Interface edits in a nanobody against an Agrococcus TfoX domain protein

A phenylalanine on a loop between two strands marks this site on the TfoX N-terminal domain-containing protein from Agrococcus. The structures and binding effects described here come from computation, not measurement.

Target sequence: MPNRPETLERILAALDPLPIRLQSMFGEHALYCDDRIFAFVCDDTLLLKLVPEAAELTEPLARGEAYPGSKPYGIVEVDRLGDVDWLHETVQTIAATQVPKPRKPSAARSAKPGR

Starting nanobody (VHH): QVQLVESGGGLVQPGGSLRLSCAASGFSSSGLIIDSMGWFRQAPGQGLEAVAAIDIDGDMIYYADSVKGRFTISRDNSKNTLYLQMNSLRAEDTAVYYCAAEANPLYNIFRYRYYWGQGTLVTVSS

Folding the sequences together gives this model.
Amino acid sequence: MPNRPETLERILAALDPLPIRLQSMFGEHALYCDDRIFAFVCDDTLLLKLVPEAAELTEPLARGEAYPGSKPYGIVEVDRLGDVDWLHETVQTIAATQVPKPRKPSAARSAKPGR
Amino acid sequence: QVQLVESGGGLVQPGGSLRLSCAASGFSSSGLIIDSMGWFRQAPGQGLEAVAAIDIDGDMIYYADSVKGRFTISRDNSKNTLYLQMNSLRAEDTAVYYCAAEANPLYNIFRYRYYWGQGTLVTVSS
């Protein structure tokens, strides 16, 4: 199921002002912070990568797949999006473990939401 | 200008293998950024089914339940080429297989556009 724009907007608002980039795969999305992948959004659900460095932060999360057959990810339920300090610390901790994958940015002009 | 060209289809016996290839060209020169590529199939009298997909960085991979463990999607980033290794083929895998790319214009990265190849026929029959 493609992610609804309302879901993506809610997630992006919770992550503001972190430097977030979306990447699509046929309606599902990967999320990058400073061009470092930290999560997916699949079926309107935010799924955090599980890394040892963030294990205490992500330990309480239920586990789910980003797509059928994937390794497990931490499910971020809607009520946790309001825990901004936890969310930002967790996202930055996960992203810091990842190799940056910069993408071409005529994106600055086309950062507007849309399909 | 923009092209997706499939190859590797054909006739094969059940239990056999095929490897499909899809070469993507013309996207960068047309001002397009590919976000992901995938394989879709359509059997006679049926709708289009997503078979497998992979994002440009290899961070997201999807397989339909019907093909898990038998098919493997992969990309060669240097050649902008998508592959589908199909093993343990069954009669139910008979279909036209389409390569697809999801891309966006440089000016509007949230307006995704979809590009399709012409399809390659895979027939699995005794």

Numbering runs sequentially along each chain, not by an antibody scheme. Initially, target Phe26 lies against binder Ser36, Phe40, Ala53, Ala100, Glu102 and Tyr114. Binder Met60 covers the neighbouring strands, while binder Asp35, Asp57 and Asp59 form salt bridges with target Arg103 or Lys101. Each mutant is made from, and compared with, the best design so far, called the working design.

The D35N change is predicted to be roughly neutral for binding. In CDR1, Asp35 pairs with target Arg103 and hydrogen-bonds to the Ser24 backbone, whereas the uncharged Asn35 rests against target Ser24 and hydrogen-bonds to Arg109. The pose shifts, and new hydrogen bonds from binder Ser36 and Glu102 to the target loop may offset the lost salt bridge. The edit is not kept.

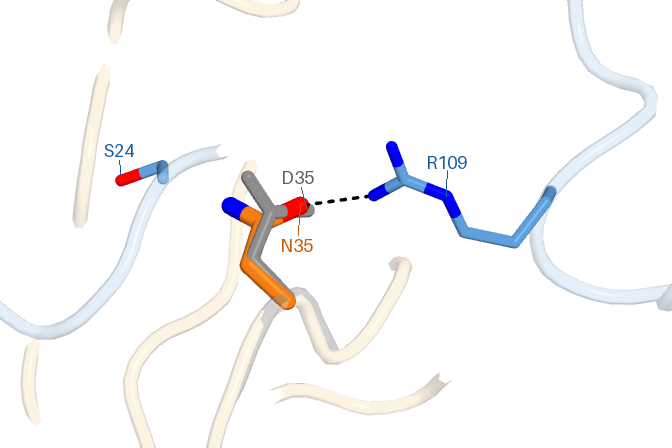
D35N near target Ser24 and Arg109, with the old binder laid onto the new pose, the old side chain gray, the new one orange and target residues blue. Dashes in these pictures mark polar contacts in a single prediction; the text goes by what most predictions agree on, which may be fewer bonds.

Following G38L/D55E/M60I/E102I, predicted binding to the target is reduced. Binder Glu102 hydrogen-bonds to target Ser24 and the Phe26 backbone, which an isoleucine side chain cannot do. The edits also lengthen Asp55, a partner of target Gln23, put a branched residue at position 60 and add bulk near target Phe26. The mutant has no reliable pose, and the effects cannot be separated.

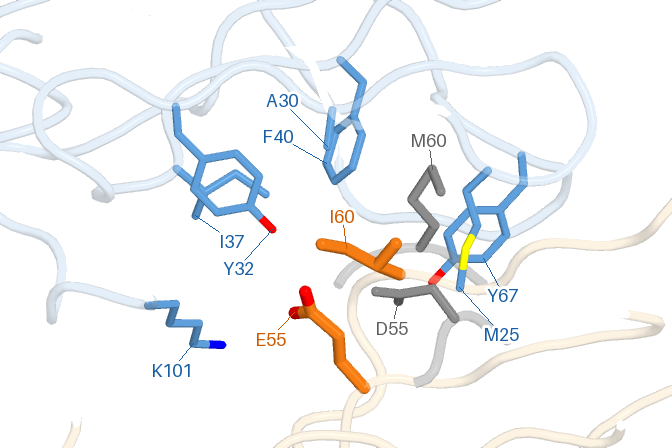
M60I and D55E, with target residues including Met25, Ala30, Tyr32 and Phe40.

For S36Y/Y62M/A100V/E102L, the prediction is weaker binding. Binder Ser36, Ala100 and Glu102 all border target Phe26, while Tyr62 lies against target Pro68. Larger residues at 36 and 100 could crowd the phenylalanine, and leucine lacks the hydrogen-bonding group of glutamate, though the new contacts are too uncertain to confirm either idea.

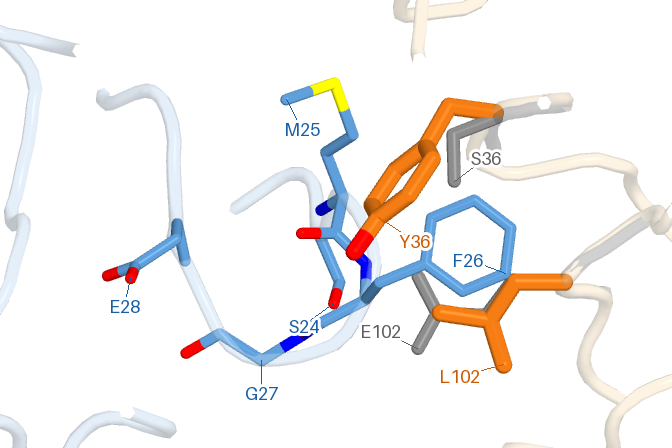
S36Y and E102L laid onto the earlier pose, beside target Ser24 through Glu28.

The M60D/Y112R change is expected to hurt binding. Met60 in CDR2 contacts target Met25, His29, Ala30 and Phe40, and Tyr112 in CDR3 contacts target Ser24. Burying a charge on the largely nonpolar patch under Met60 is a plausible cost, but the mutant cannot be placed with confidence and Y112R may contribute.

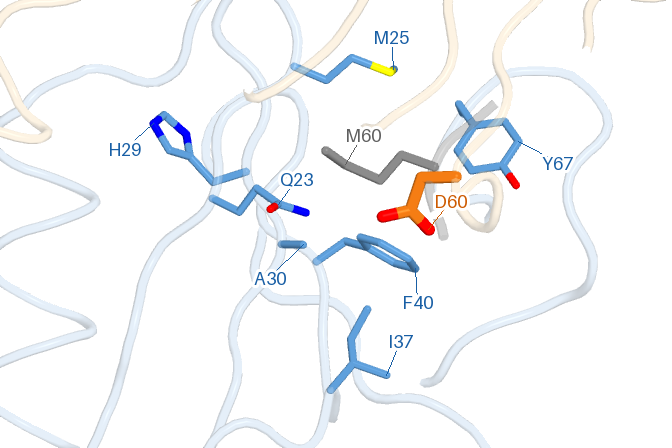
M60D laid onto the earlier pose, near target Met25, His29, Ala30 and Phe40.

Following S36E, modelled binding is reduced. The small CDR1 serine fits against target Met25 and Phe26. No dependable pose emerges for glutamate, which is presumably too large or too highly charged to sit beside these hydrophobic side chains. The starting nanobody remains the working design.

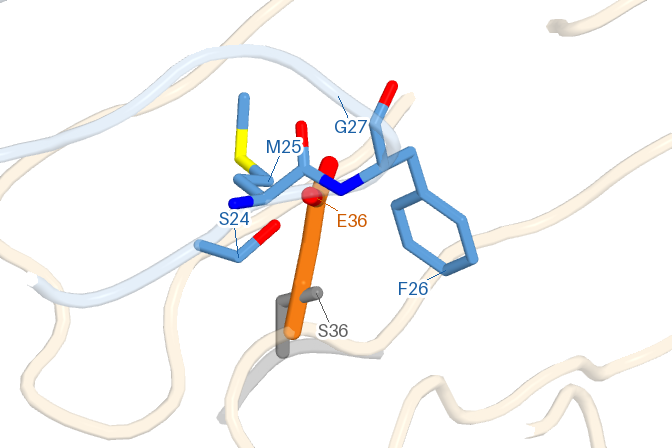
S36E laid onto the earlier pose, beside target Ser24, Met25, Phe26 and Gly27.

For S28A/Y107G, the prediction is stronger binding. Neither Ser28 in CDR1 nor Tyr107 in CDR3 has a consistent target contact; afterwards Ala28 still has none and Gly107 only grazes target Ala111. The pose shifts, but the contacts do not explain the gain. Both edits enter the working design.

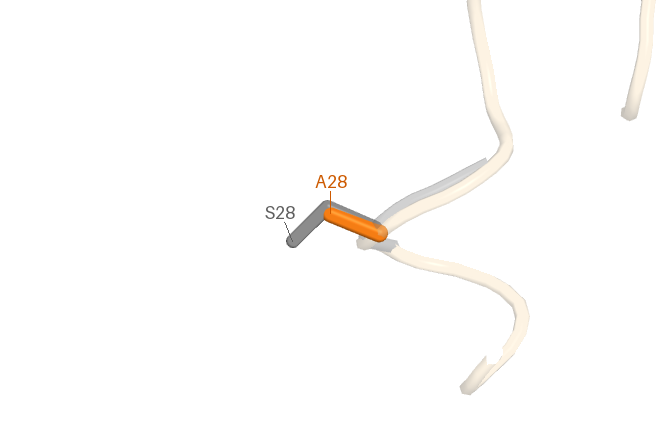
S28A with the old binder laid onto the new pose and no target residue close enough to be drawn.

The I33L/D35Y/I61D/Y62L change is predicted to hurt binding severely. In the working design, Ile33 leans on target Arg103 and Asp35 forms a salt bridge with it, while Ile61 and Tyr62 only brush target Met25. A bulky ring at 35 or a new charge at 61 could be disruptive, but with no trustworthy pose the cause stays open.

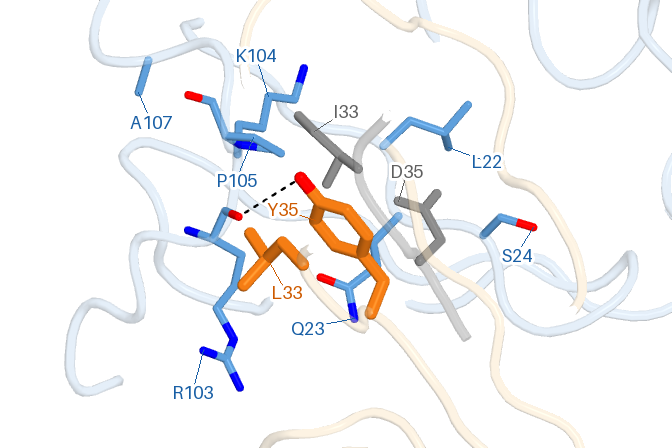
D35Y and I33L, with target residues including Gln23, Ser24 and Arg103.

Following D35N, now made alongside the retained S28A/Y107G, predicted binding is reduced. Asp35 again contacts target Gln23 and Ser24 and pairs with Arg103, but this time the asparagine mutant settles into no clear pose. The lost charge may go uncompensated here, which suggests that the effect of this edit depends on the rest of the binder.

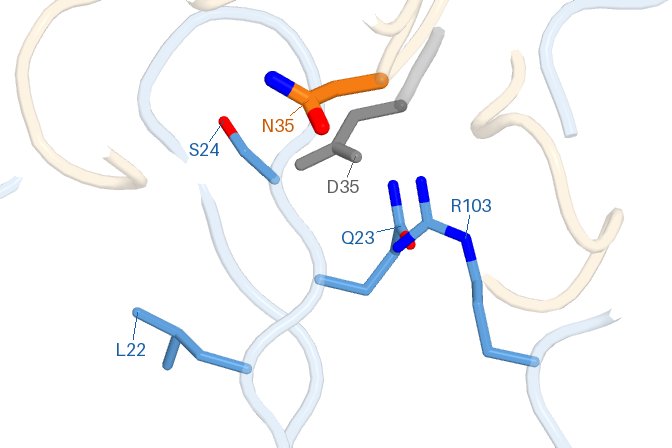
D35N beside target Leu22, Gln23, Ser24 and Arg103.

For M60K, the computed result is weaker binding. Lysine has a reach similar to that of methionine but would bring a charge to target Met25, His29, Ala30 and Phe40. Its placement is uncertain, yet this single edit and the earlier mutant containing M60D are both consistent with a patch that disfavors charge of either sign.

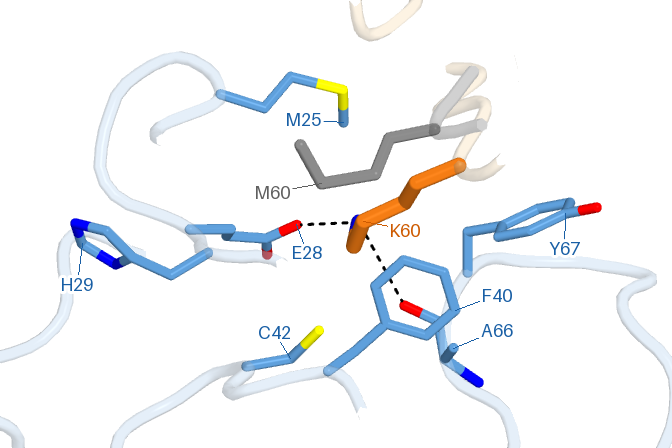
M60K, with target residues including Met25, Glu28, His29 and Phe40.

The D57I change is predicted to help binding. In the working design, Asp57 of CDR2 hydrogen-bonds to target Gln23 and touches Lys101; Ile57 lies against Gln23, Lys101 and Arg103. These long polar side chains have nonpolar stems, which probably suit isoleucine. Target Gln23 also loses its hydrogen bond to binder Asp55, while gaining one to the Asp35 backbone and a contact with Met60. The edit is kept.

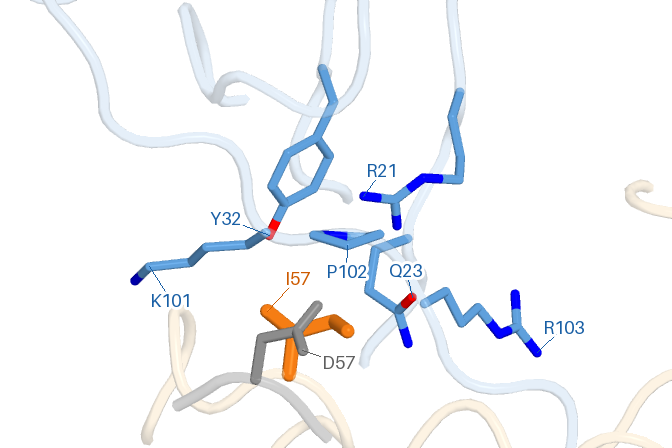
D57I, with target residues including Gln23, Tyr32, Lys101 and Arg103.

Following I34L/D35N/R111E/Y112L, modelled binding is enhanced. Where Ile34 only skims target Arg103, Leu34 hydrogen-bonds to it through the binder backbone. Asn35 gives up the salt bridge but retains a backbone hydrogen bond to target Gln23 and contact with Ser24. Binder Ile33 loses its Arg103 contact, Leu112 meets target Ser24 more lightly than tyrosine does, and position 111 has no lasting contact in either form. These mixed changes single out no edit, and all four join the working design.

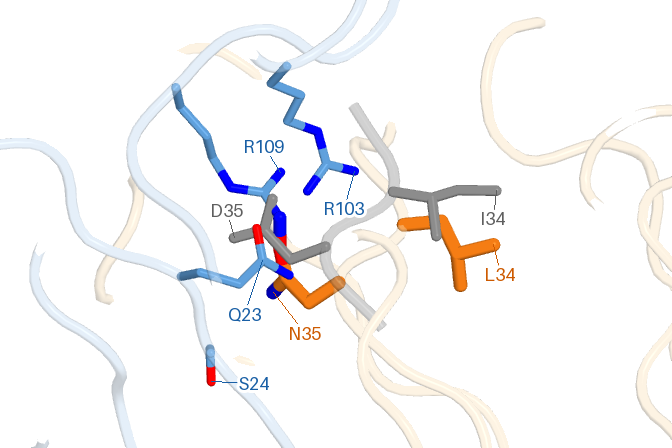
D35N and I34L beside target Gln23, Ser24, Arg103 and Arg109.

For L34I/N35D/M60F/N104R, the prediction is much weaker binding. Two edits restore starting residues near target Gln23 and Arg103, and binder Asn104 has no regular contact to lose. Met60 by now touches target Gln23, Ser24, Met25, His29, Ala30 and Phe40, and a rigid ring may not fit where its flexible chain does. Lacking a credible pose or an isolated edit, this remains an inference.

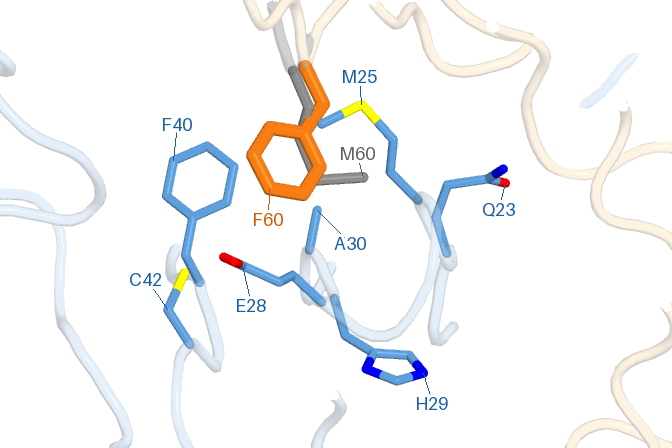
M60F, with target residues including Gln23, Met25, His29, Ala30 and Phe40.

The S36Y/G58D/I61M/F110G change is expected to hurt binding greatly. Binder Ser36 hydrogen-bonds to the backbone of target Phe26, and Phe110 covers Pro5, Leu8 and Glu9 on a target helix; Gly58 and Ile61 make little or no contact. The new pose is unresolved, but tyrosine could crowd the loop, while glycine leaves no side chain to meet the helix.

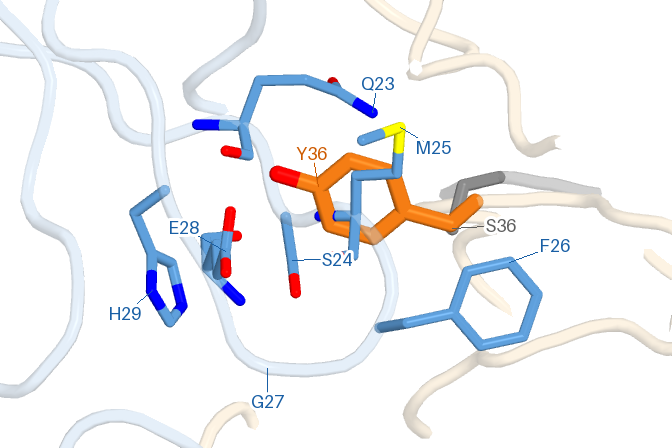
S36Y laid onto the earlier pose, beside target Gln23 through His29.

Following L34Y/I57Q/D59E/L112T, predicted binding is sharply reduced. Binder Asp59 hydrogen-bonds to target Tyr32 and pairs with Lys101, a geometry that the longer glutamate might spoil despite its equal charge. Glutamine also makes position 57 polar again, tyrosine adds bulk near target Arg103, and threonine replaces the lightly engaged Leu112. No convincing pose is available to distinguish these effects, and the working design stays unchanged.

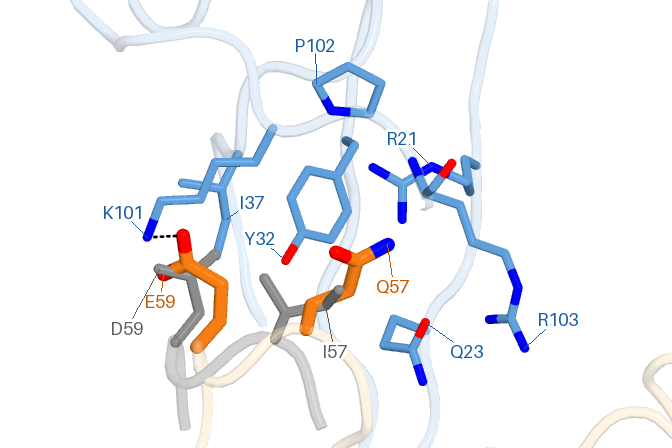
I57Q and D59E, with target residues including Gln23, Tyr32, Lys101 and Arg103.

For N104S/L106R/I109P/F110I, the computed result is stronger binding. All four edits lie in CDR3. Pro109 keeps the contact that isoleucine makes with target Leu22, and Ile110 holds target Pro5 and Leu8 but, unlike phenylalanine, not Glu9. Positions 104 and 106 have no persistent contact before or after. The contacts do not account for the gain, although proline might stiffen the loop. The edits are kept.

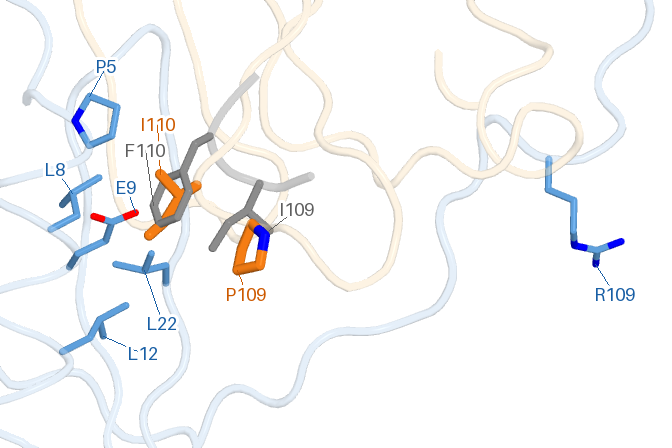
F110I and I109P, with target residues including Pro5, Leu8, Glu9 and Leu22.

This mutant is the best design overall and carries S28A/I34L/D35N/D57I/N104S/L106R/Y107G/I109P/F110I/R111E/Y112L. It is predicted to bind far better than the starting nanobody, with moderate confidence in the modelled interface.

Final sequence: QVQLVESGGGLVQPGGSLRLSCAASGFASSGLILNSMGWFRQAPGQGLEAVAAIDIIGDMIYYADSVKGRFTISRDNSKNTLYLQMNSLRAEDTAVYYCAAEASPRGNPIELRYYWGQGTLVTVSS

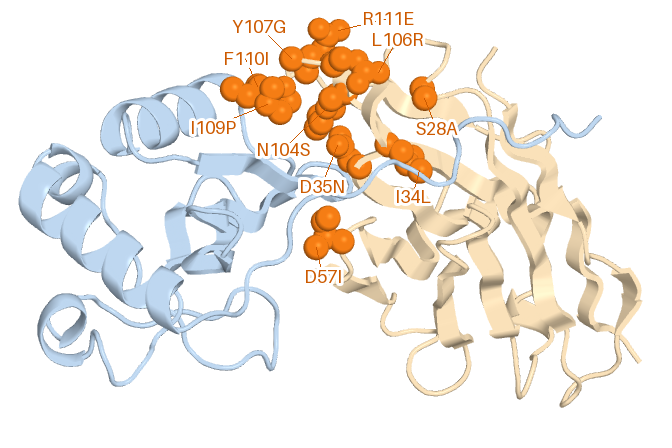
The final complex, with the target pale blue, the binder pale orange and side chains that differ from the start as orange spheres.

The predictions favor a binder that surrounds target Phe26 with small residues (Ser36, Ala53, Ala100) and aromatic ones (Phe40, Tyr114), while Glu102 hydrogen-bonds to target Ser24 and the loop backbone. In CDR2 they favor a flexible, nonpolar Met60 over the target strands, a hydrophobic Ile57 against target Gln23, Lys101 and Arg103, and a short, acidic Asp59 beside target Tyr32 and Lys101. In CDR3, nonpolar Pro109 and Ile110 meet target Leu22, Pro5 and Leu8. Binder position 35 takes aspartate or asparagine depending on context.

The clearest things to avoid, each predicted to weaken binding as a single edit, are glutamate at binder position 36 and lysine at 60. On evidence from combined edits only, the predictions also disfavor tyrosine at 36, aspartate, isoleucine or phenylalanine at 60, and nonpolar replacements for Glu102.